Minibinder variants against a TetR family transcriptional regulator

The target is a bacterial TetR family transcriptional regulator, with the sequence: MGRWEPGADSRLREAAMELFLDRGFEQTMVADIAERAGVTARTFFRHFTDKREVLFDGSPDLLERSLAALESAPATTSVLDAVALALDAVAGLIGGDREYSKQRQAVIMANPELQERELIKLAHMSGALAAGLRRRGAEASEAELAAEAGLAVYRVAYAQWVDAAEDGDLRDVIRESMARLRSLTAGATPDQPSTAPDSDTVGTGVLQGVERPS

The starting design is a minibinder of 92 residues: SDPWEKEFALENPELRELMRRTRDLFMGDENFEDAGAKQFYLEMKAIREGVREVHARGGFNAEDQAAYDIFEENFREFEVEYKRKRREWEAA

In silico complex, binder last:
């Protein structure tokens, strides 16, 4: 990445986000994105199968990394702790750019088609995490429940993180959300953490693009 | 990572193969000038004809239908751009 002029994929993502925010998602054409990015529509399709994928192109890598973290956990790791490791890996991949996450969330929340796509991606992640837990020896219904609980923890934490007044570490927000879930299931509600979210809306962002790793 | 990987999981085998051909066409080596751009367009058009034939036979599940709709939208945009550039080349 020395002498970095943004690659076509980076320019396309930036151009798409600018146009989606300024003009609206449905009103933006691939040709518009390509022109703004200084490339052709053919170049766009080398990087993305459609304009929607600009917002979701990191999903396979997120899933792969979260599964690897879960599956590499020591054999004695509890089912829910294994899920927590998967979520920590997700936070490591997407937690580095909160401003991008806020912009992406705004576009998704304004467009029902994109909300549906995000939900489908989350369902795939839940299914894959449950399958990974079963490969680790977890009972099937327990694996499914833990995976769904993990998604709930993630969704709440992500919304809090995106909507927070102050910048924060997504890993910490997720860990606190998980601790809150564990407290609820213990049959007693502890004193509330001082940083409860003010948002009524739960956003989802597990499927945002992955920045190039080091 | 390959942006086309999810299309390879489509349930309809003929559509899946057509999406593989589409990916191969976009990922191919090229040093396109006017002649290369025309050949690329003709190959995309042939794939579209196949996609439409498979669609006409019916039996698409929701994912197959979504992939079809996206392909058609993308092709229409691509065709508009190709024809505009061809007019520019002919005028030059």
């Amino acid at each position: 990445m020395g002498r970095w002029e943004p690659g076509a994929d980076s320019r396309l993502r930036e151009a798409a986000m600018e146009l989606f925010l300024d003009r609206g998602f449905e009103q933006t054409m691939v040709a518009d994105i390509a022109e703004r990015a200084g490339v052709t529509a053919r170049t766009f399709f080398r990087h993305f199968t459609d304009k929607r994928e600009v917002l979701f192109d990191g999903s396979p890598d997120l899933l792969e990394r979260s599964l690897a973290a879960l599956e590499s956990a020591p054999a004695t790791t509890s089912v829910l702790d294994a899920v927590a490791l998967a979520l920590d890996a997700v936070a490591g991949l997407i937690g580095g750019d909160r401003e991008y996450s806020k912009q992406r969330q705004a576009v998704i929340m304004a467009n029902p088609e994109l909300q549906e796509r995000e939900l489908i991606k989350l369902a795939h992640m839940s299914g894959a995490l449950a399958a990974g837990l079963r490969r680790r020896g977890a009972e099937a219904s327990e694996a499914e429940l833990a995976a769904e609980a993990g998604l709930a923890v993630y969704r709440v934490a992500y919304a809090q993180w995106v909507d927070a007044a102050e910048d924060g570490d997504l890993r910490d927000v997720i860990r606190e959300s998980m601790a809150r879930l564990r407290s609820l299931t213990a049959g007693a509600t502890p004193d509330q953490p001082s940083t409860a979210p003010d948002s009524d809306t739960v956003g989802t962002g597990v499927l945002q693009g992955v920045e190039r790793p080091s | 990572s390959d942006p086309w990987e999810k299309e390879f999981a489509l349930e309809n085998p003929e559509l899946r193969e057509l999406m593989r051909r589409t990916r191969d066409l976009f990922m191919g080596d090229e040093n396109f000038e006017d002649a290369g751009a025309k050949q690329f367009y003709l190959e995309m058009k042939a794939i579209r004809e196949g996609v439409r034939e498979v669609h006409a036979r019916g039996g698409f599940n929701a994912e197959d239908q979504a992939a079809y709709d996206i392909f058609e939208e993308n092709f229409r945009e691509f065709e508009v751009e190709y024809k505009r550039k061809r007019r520019e080349w002919e005028a030059a």

All structures and outcomes described here come from computational prediction, and none from measurement.

After W4Q+E77W, the binder is predicted to hold on to the target more loosely than the starting design does. In the starting design, W4 in helix 1 hydrogen bonds to the backbone of target F45 and lies against T49. Binder E77, in helix 4, rests on target M29 and V30 and hydrogen bonds to the V30 backbone. Glutamine gives up the broad indole surface, while tryptophan replaces a hydrogen bond acceptor with a bulky ring. Either mutation could be responsible, and the variant cannot be placed reliably on the target. The starting design remains the running best.

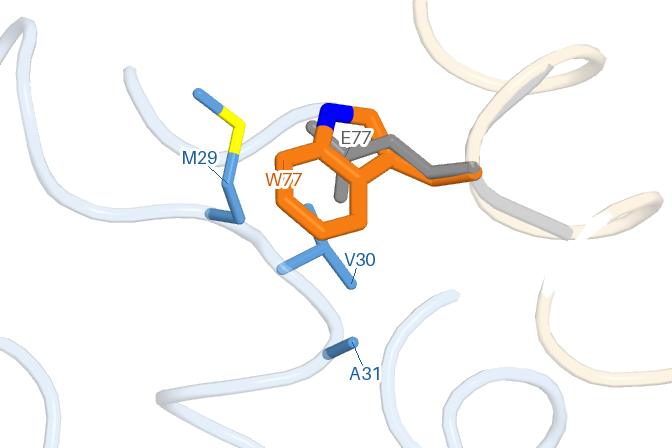
E77W overlaid on the earlier pose, with the old side chain in gray, the new one in orange and target M29, V30 and A31 in blue. In every panel, a dashed line is a polar contact in that particular model; a bond that most other predictions lack is treated as absent in the text.

Due to N74F, the modelled interaction is undermined. Binder N74, in helix 4, sits against target F45 and hydrogen bonds to the backbone of T49. Phenylalanine cannot make that bond and needs more room, which probably outweighs any benefit of an aromatic ring near F45. The variant has no dependable binding geometry, and the mutation is dropped.

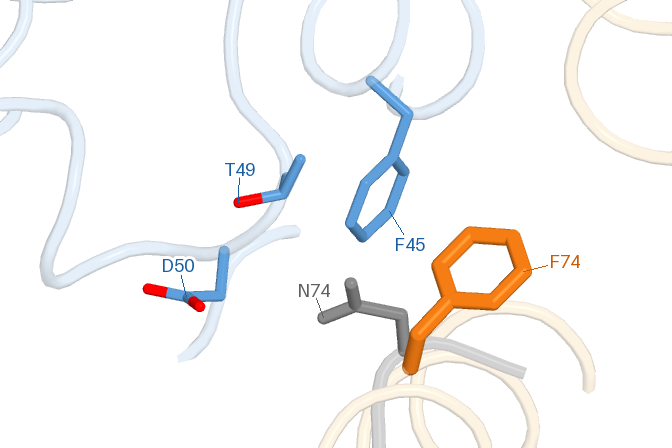
N74F beside target F45, T49 and D50.

For the I70M variant, the predicted binding affinity holds steady. Binder I70, also in helix 4, touches target D50, and the longer methionine reaches both T49 and D50. This target loop seems to accept either hydrophobic side chain, with no evident benefit from the extra reach. The running best keeps I70.

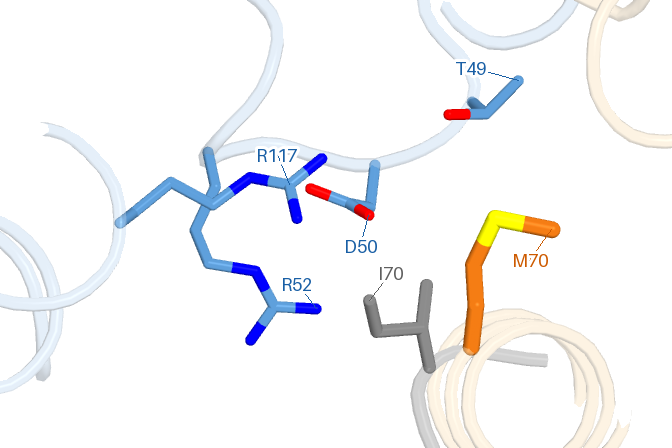
I70M with target T49, D50, R52 and R117.

After F32T, the binder is expected to grip the target more tightly than the running best does. F32 lies in a binder loop and leans on target R42, whereas threonine makes no lasting contact with the target. Binder E81 also loses its packing against target A41, so the contacts do not explain the gain. A smaller, polar residue may simply suit the conformation of the loop. This design becomes the running best.

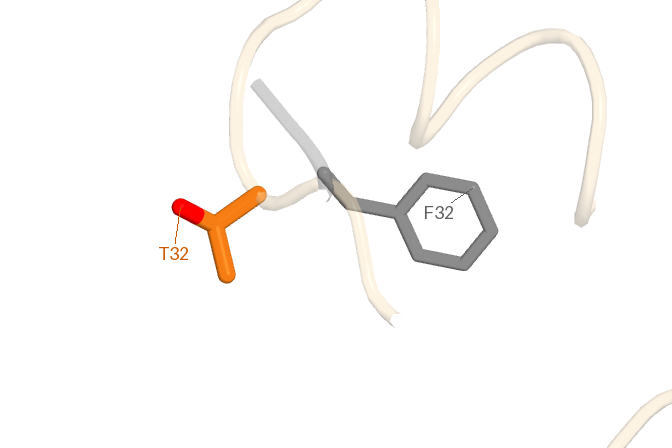
F32T with the old binder overlaid on the new pose and no target residue near enough to be drawn.

Due to F26D, the computed interaction is severely undermined. The ring of F26, in binder helix 2, lies against target R42 and F45, while its backbone hydrogen bonds to R46. Aspartate might seem a natural partner for the arginines, but it removes the nonpolar surface and would put a charge beside the F45 ring. This patch probably needs packing more than it needs an opposite charge. No reliable complex emerges, and F26 stays.

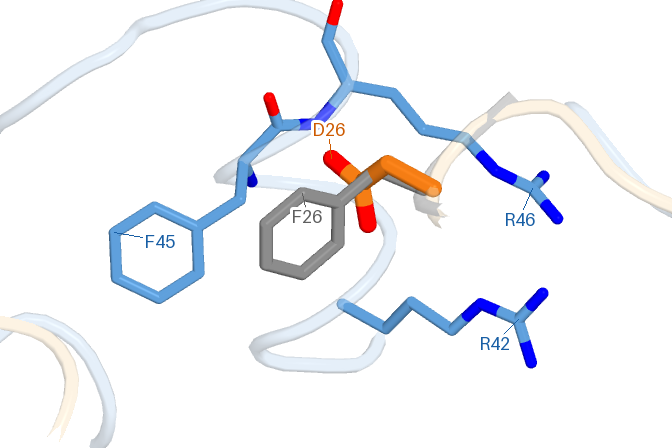
F26D overlaid on the earlier pose, with target R42, F45 and R46.

For the E30H variant, the predicted binding affinity declines sharply. In the running best, binder loop residue E30 hydrogen bonds to target T40, lies along T40 and R42, and forms a salt bridge with R46. Histidine has no negative charge and a less flexible shape, so it is unlikely to reproduce this polar network. The position of the variant on the target is uncertain, and E30 is retained.

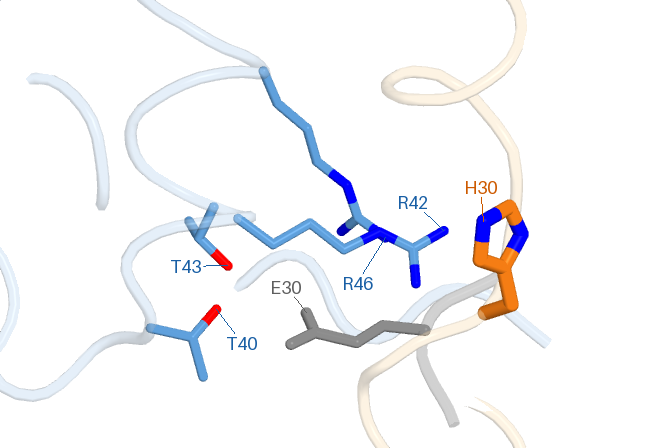
E30H overlaid on the earlier pose, with target T40, R42, T43 and R46.

After E7F, the binder is predicted to hold the target more tightly than the running best does. E7, in binder helix 1, only grazes target T49, while phenylalanine settles against it. The neighbouring binder residue K6 now also touches T49 and hydrogen bonds to it, although binder E30 loses its salt bridge with target R46. Threonine offers both a methyl and a hydroxyl group, and fuller contact with it plausibly outweighs the lost charge pair. E7F joins F32T in the running best.

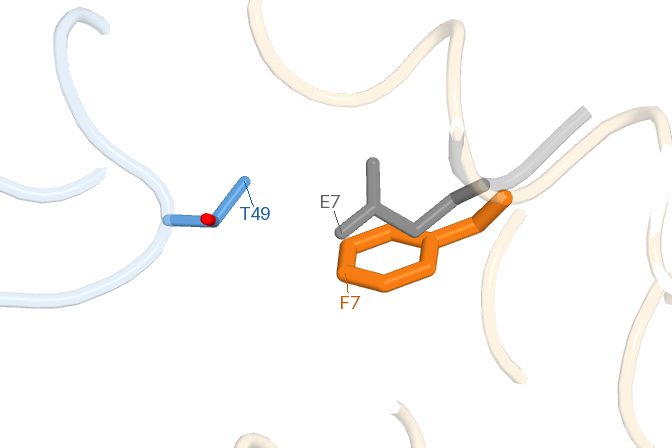
E7F beside target T49.

Due to M27D+E81M, the modelled interaction is greatly weakened. Binder M27, in helix 2, rests against target R46, whereas binder E81, in helix 4, only brushes target A31 and A41. The short, charged aspartate is a poor substitute for methionine along the aliphatic part of an arginine, which makes M27D a plausible cause. However, neither mutation is tested alone and the variant has no trustworthy placement. Both are discarded.

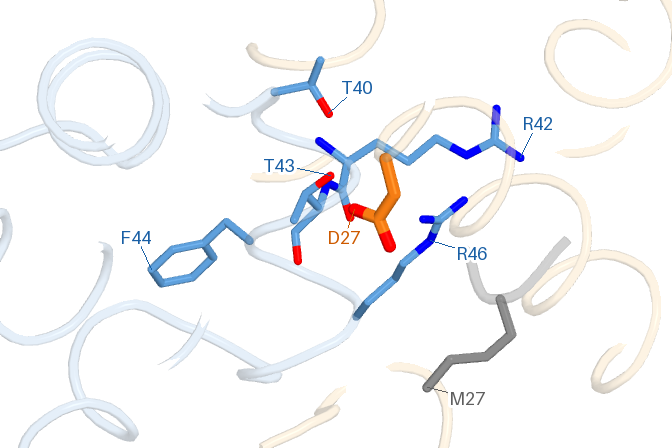
M27D overlaid on the earlier pose, with target T40, R42, T43, F44 and R46.

For the N31E+E77I variant, the computed binding affinity is essentially unchanged. Binder loop position 31 has no persistent contact with the target as either residue. At binder position 77, isoleucine gives up target M29 and the hydrogen bond to the V30 backbone, but lies against V30 and F45. Binder F26 also loses its packing with target R42. New hydrophobic contact may roughly offset these losses, and neither mutation is carried forward.

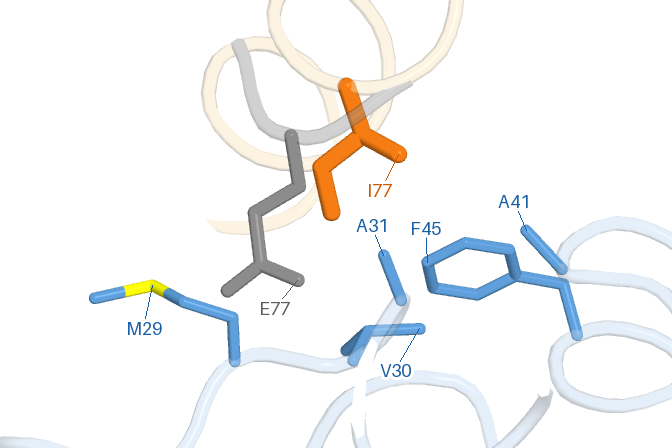
E77I with target M29, V30, A31, A41 and F45.

After E77M, the binder is expected to hold on about as tightly as the running best does. Like isoleucine, methionine contacts target V30 and F45 and forgoes both M29 and the backbone hydrogen bond. Binder P3 additionally reaches target R46. Exchanging a polar bond for nonpolar packing again appears to be an even trade, so the running best keeps E77.

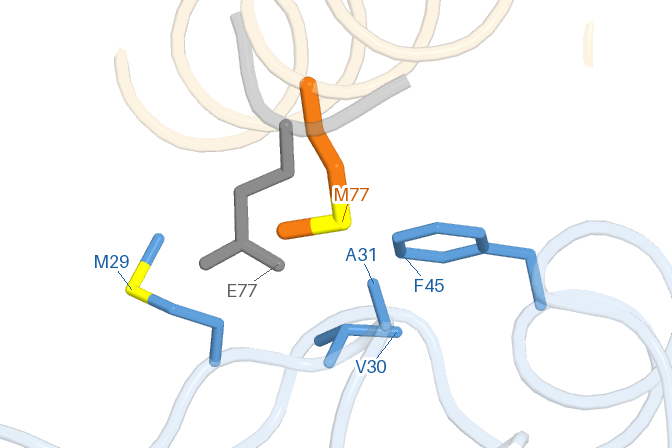
E77M with target M29, V30, A31 and F45.

Due to W4Q+N74L, the predicted interaction is badly undermined. Binder W4 and N74 converge on the same part of the target from different helices: W4 bonds to the F45 backbone and touches T49, while N74 bonds to the T49 backbone and touches F45. Leucine is close to asparagine in size, but its side chain cannot hydrogen bond, and glutamine lacks the ring of tryptophan. Disturbing both sides of this arrangement may be why no credible binding mode is found, though the two effects cannot be separated. Neither mutation is kept.

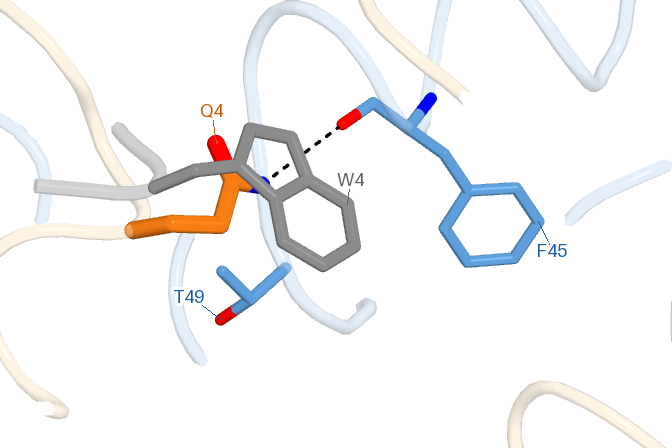
W4Q beside target F45 and T49.

For the G28S variant, the modelled binding affinity holds steady. The backbone of binder loop residue G28 hydrogen bonds to target R42 and R46, and with serine only the bond to R46 remains. The loop apparently has room for a small side chain, and the lost bond carries no evident cost. G28 stays in the running best.

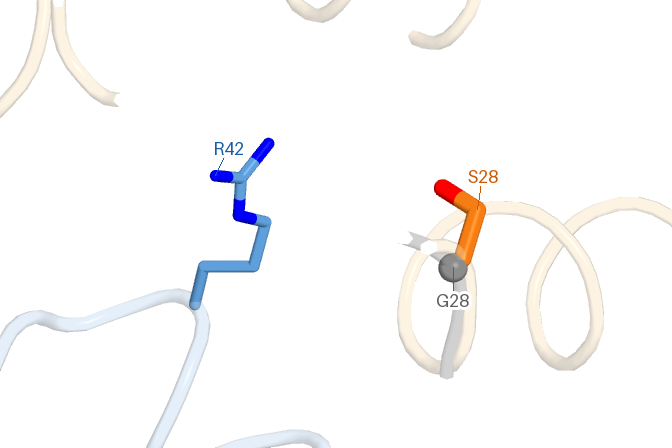
G28S beside target R42.

After E77I alone, the binder is predicted to grip the target about as firmly as the running best does. Isoleucine again lies against target V30 and F45 without the hydrogen bond made by glutamate, and binder P3 gains a contact with target R46. The similar result with and without N31E suggests that the loop mutation was not masking a benefit of isoleucine. The running best is unchanged.

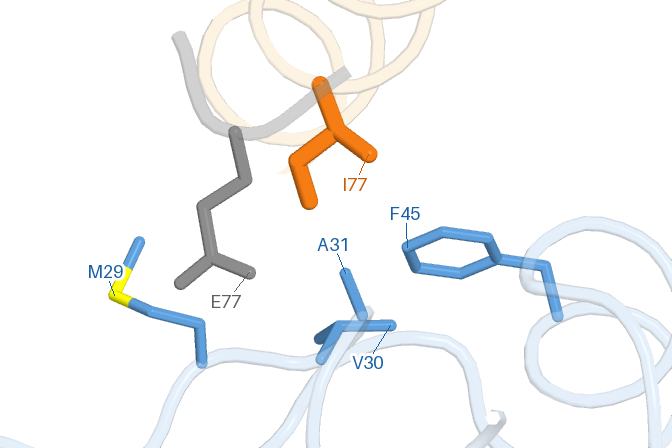
E77I with target M29, V30, A31 and F45.

With E73D, the computed interaction is undisturbed. Binder E73, in helix 4, forms a salt bridge with target R52, and aspartate preserves it despite being a methylene group shorter. The long, flexible arginine can probably make up the difference. The mutation is not adopted.

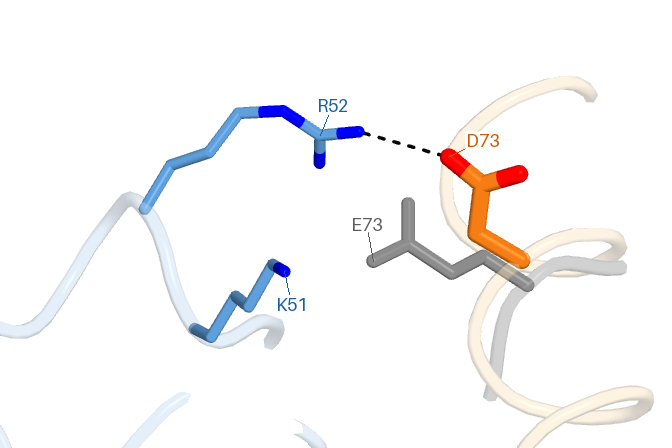
E73D beside target K51 and R52.

For the E77S+F78I variant, the predicted binding affinity improves. Serine keeps the hydrogen bond to the backbone of target V30 and lies against V30 and A31, where glutamate touched M29 and V30. Binder F78 has no consistent target contact, but I78 meets target F45. Elsewhere, binder E30 gains a hydrogen bond to target T43, and binder V80 and E81 come against target M29 and T40, respectively. The smaller side chains may let helix 4 sit closer, combining the backbone bond with F45 packing, although neither mutation can be credited alone. Both enter the running best.

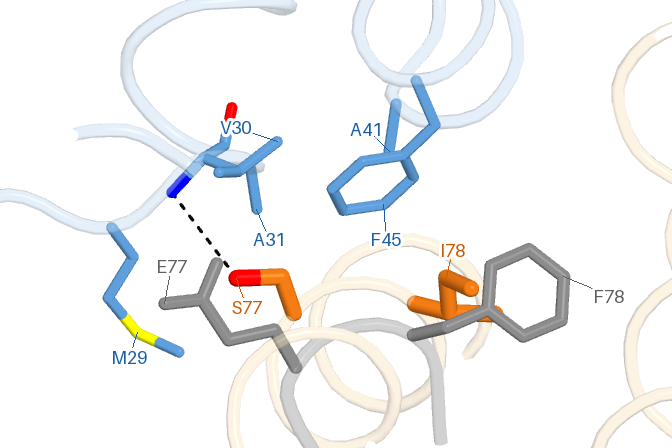
E77S+F78I with target M29, V30, A31, A41 and F45.

The best design overall carries E7F+F32T+E77S+F78I, has a confidently modelled interface and is predicted to bind far better than the starting design. Its sequence is: SDPWEKFFALENPELRELMRRTRDLFMGDENTEDAGAKQFYLEMKAIREGVREVHARGGFNAEDQAAYDIFEENFRSIEVEYKRKRREWEAA

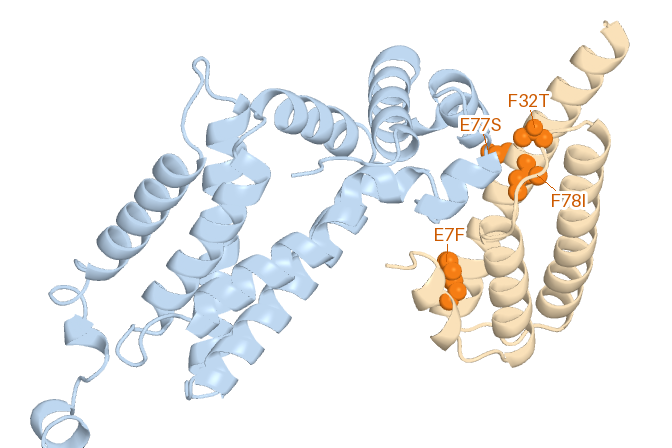
The whole final complex, with the target in pale blue, the binder in pale orange and side chains that differ from the start as orange spheres.

The predictions favor a binder that surrounds target F45 and T49 with nonpolar surface while hydrogen bonding to their backbone. Binder W4, F7, F26 and I78 supply the aromatic and aliphatic packing, and W4 and N74 supply the bonds. Around target T40, R42 and R46, the favored arrangement combines hydrophobic side chains at binder M27 and F40, backbone hydrogen bonds from binder L25, F26, G28 and D29, and a glutamate at position 30. Threonine is preferred to phenylalanine at binder position 32, despite making no lasting contact.

Along binder helix 4, position 70 accepts isoleucine or methionine, and position 73 accepts either acidic residue opposite target R52. Glutamate, isoleucine and methionine fare similarly at position 77, while serine paired with I78 does better. In that design the helix also forms salt bridges from R84 to target D32 and E35, though this position is untested. The predictions argue against aspartate at binder position 26, histidine at 30 and phenylalanine at 74, and against W4Q+E77W, W4Q+N74L and M27D+E81M as pairs.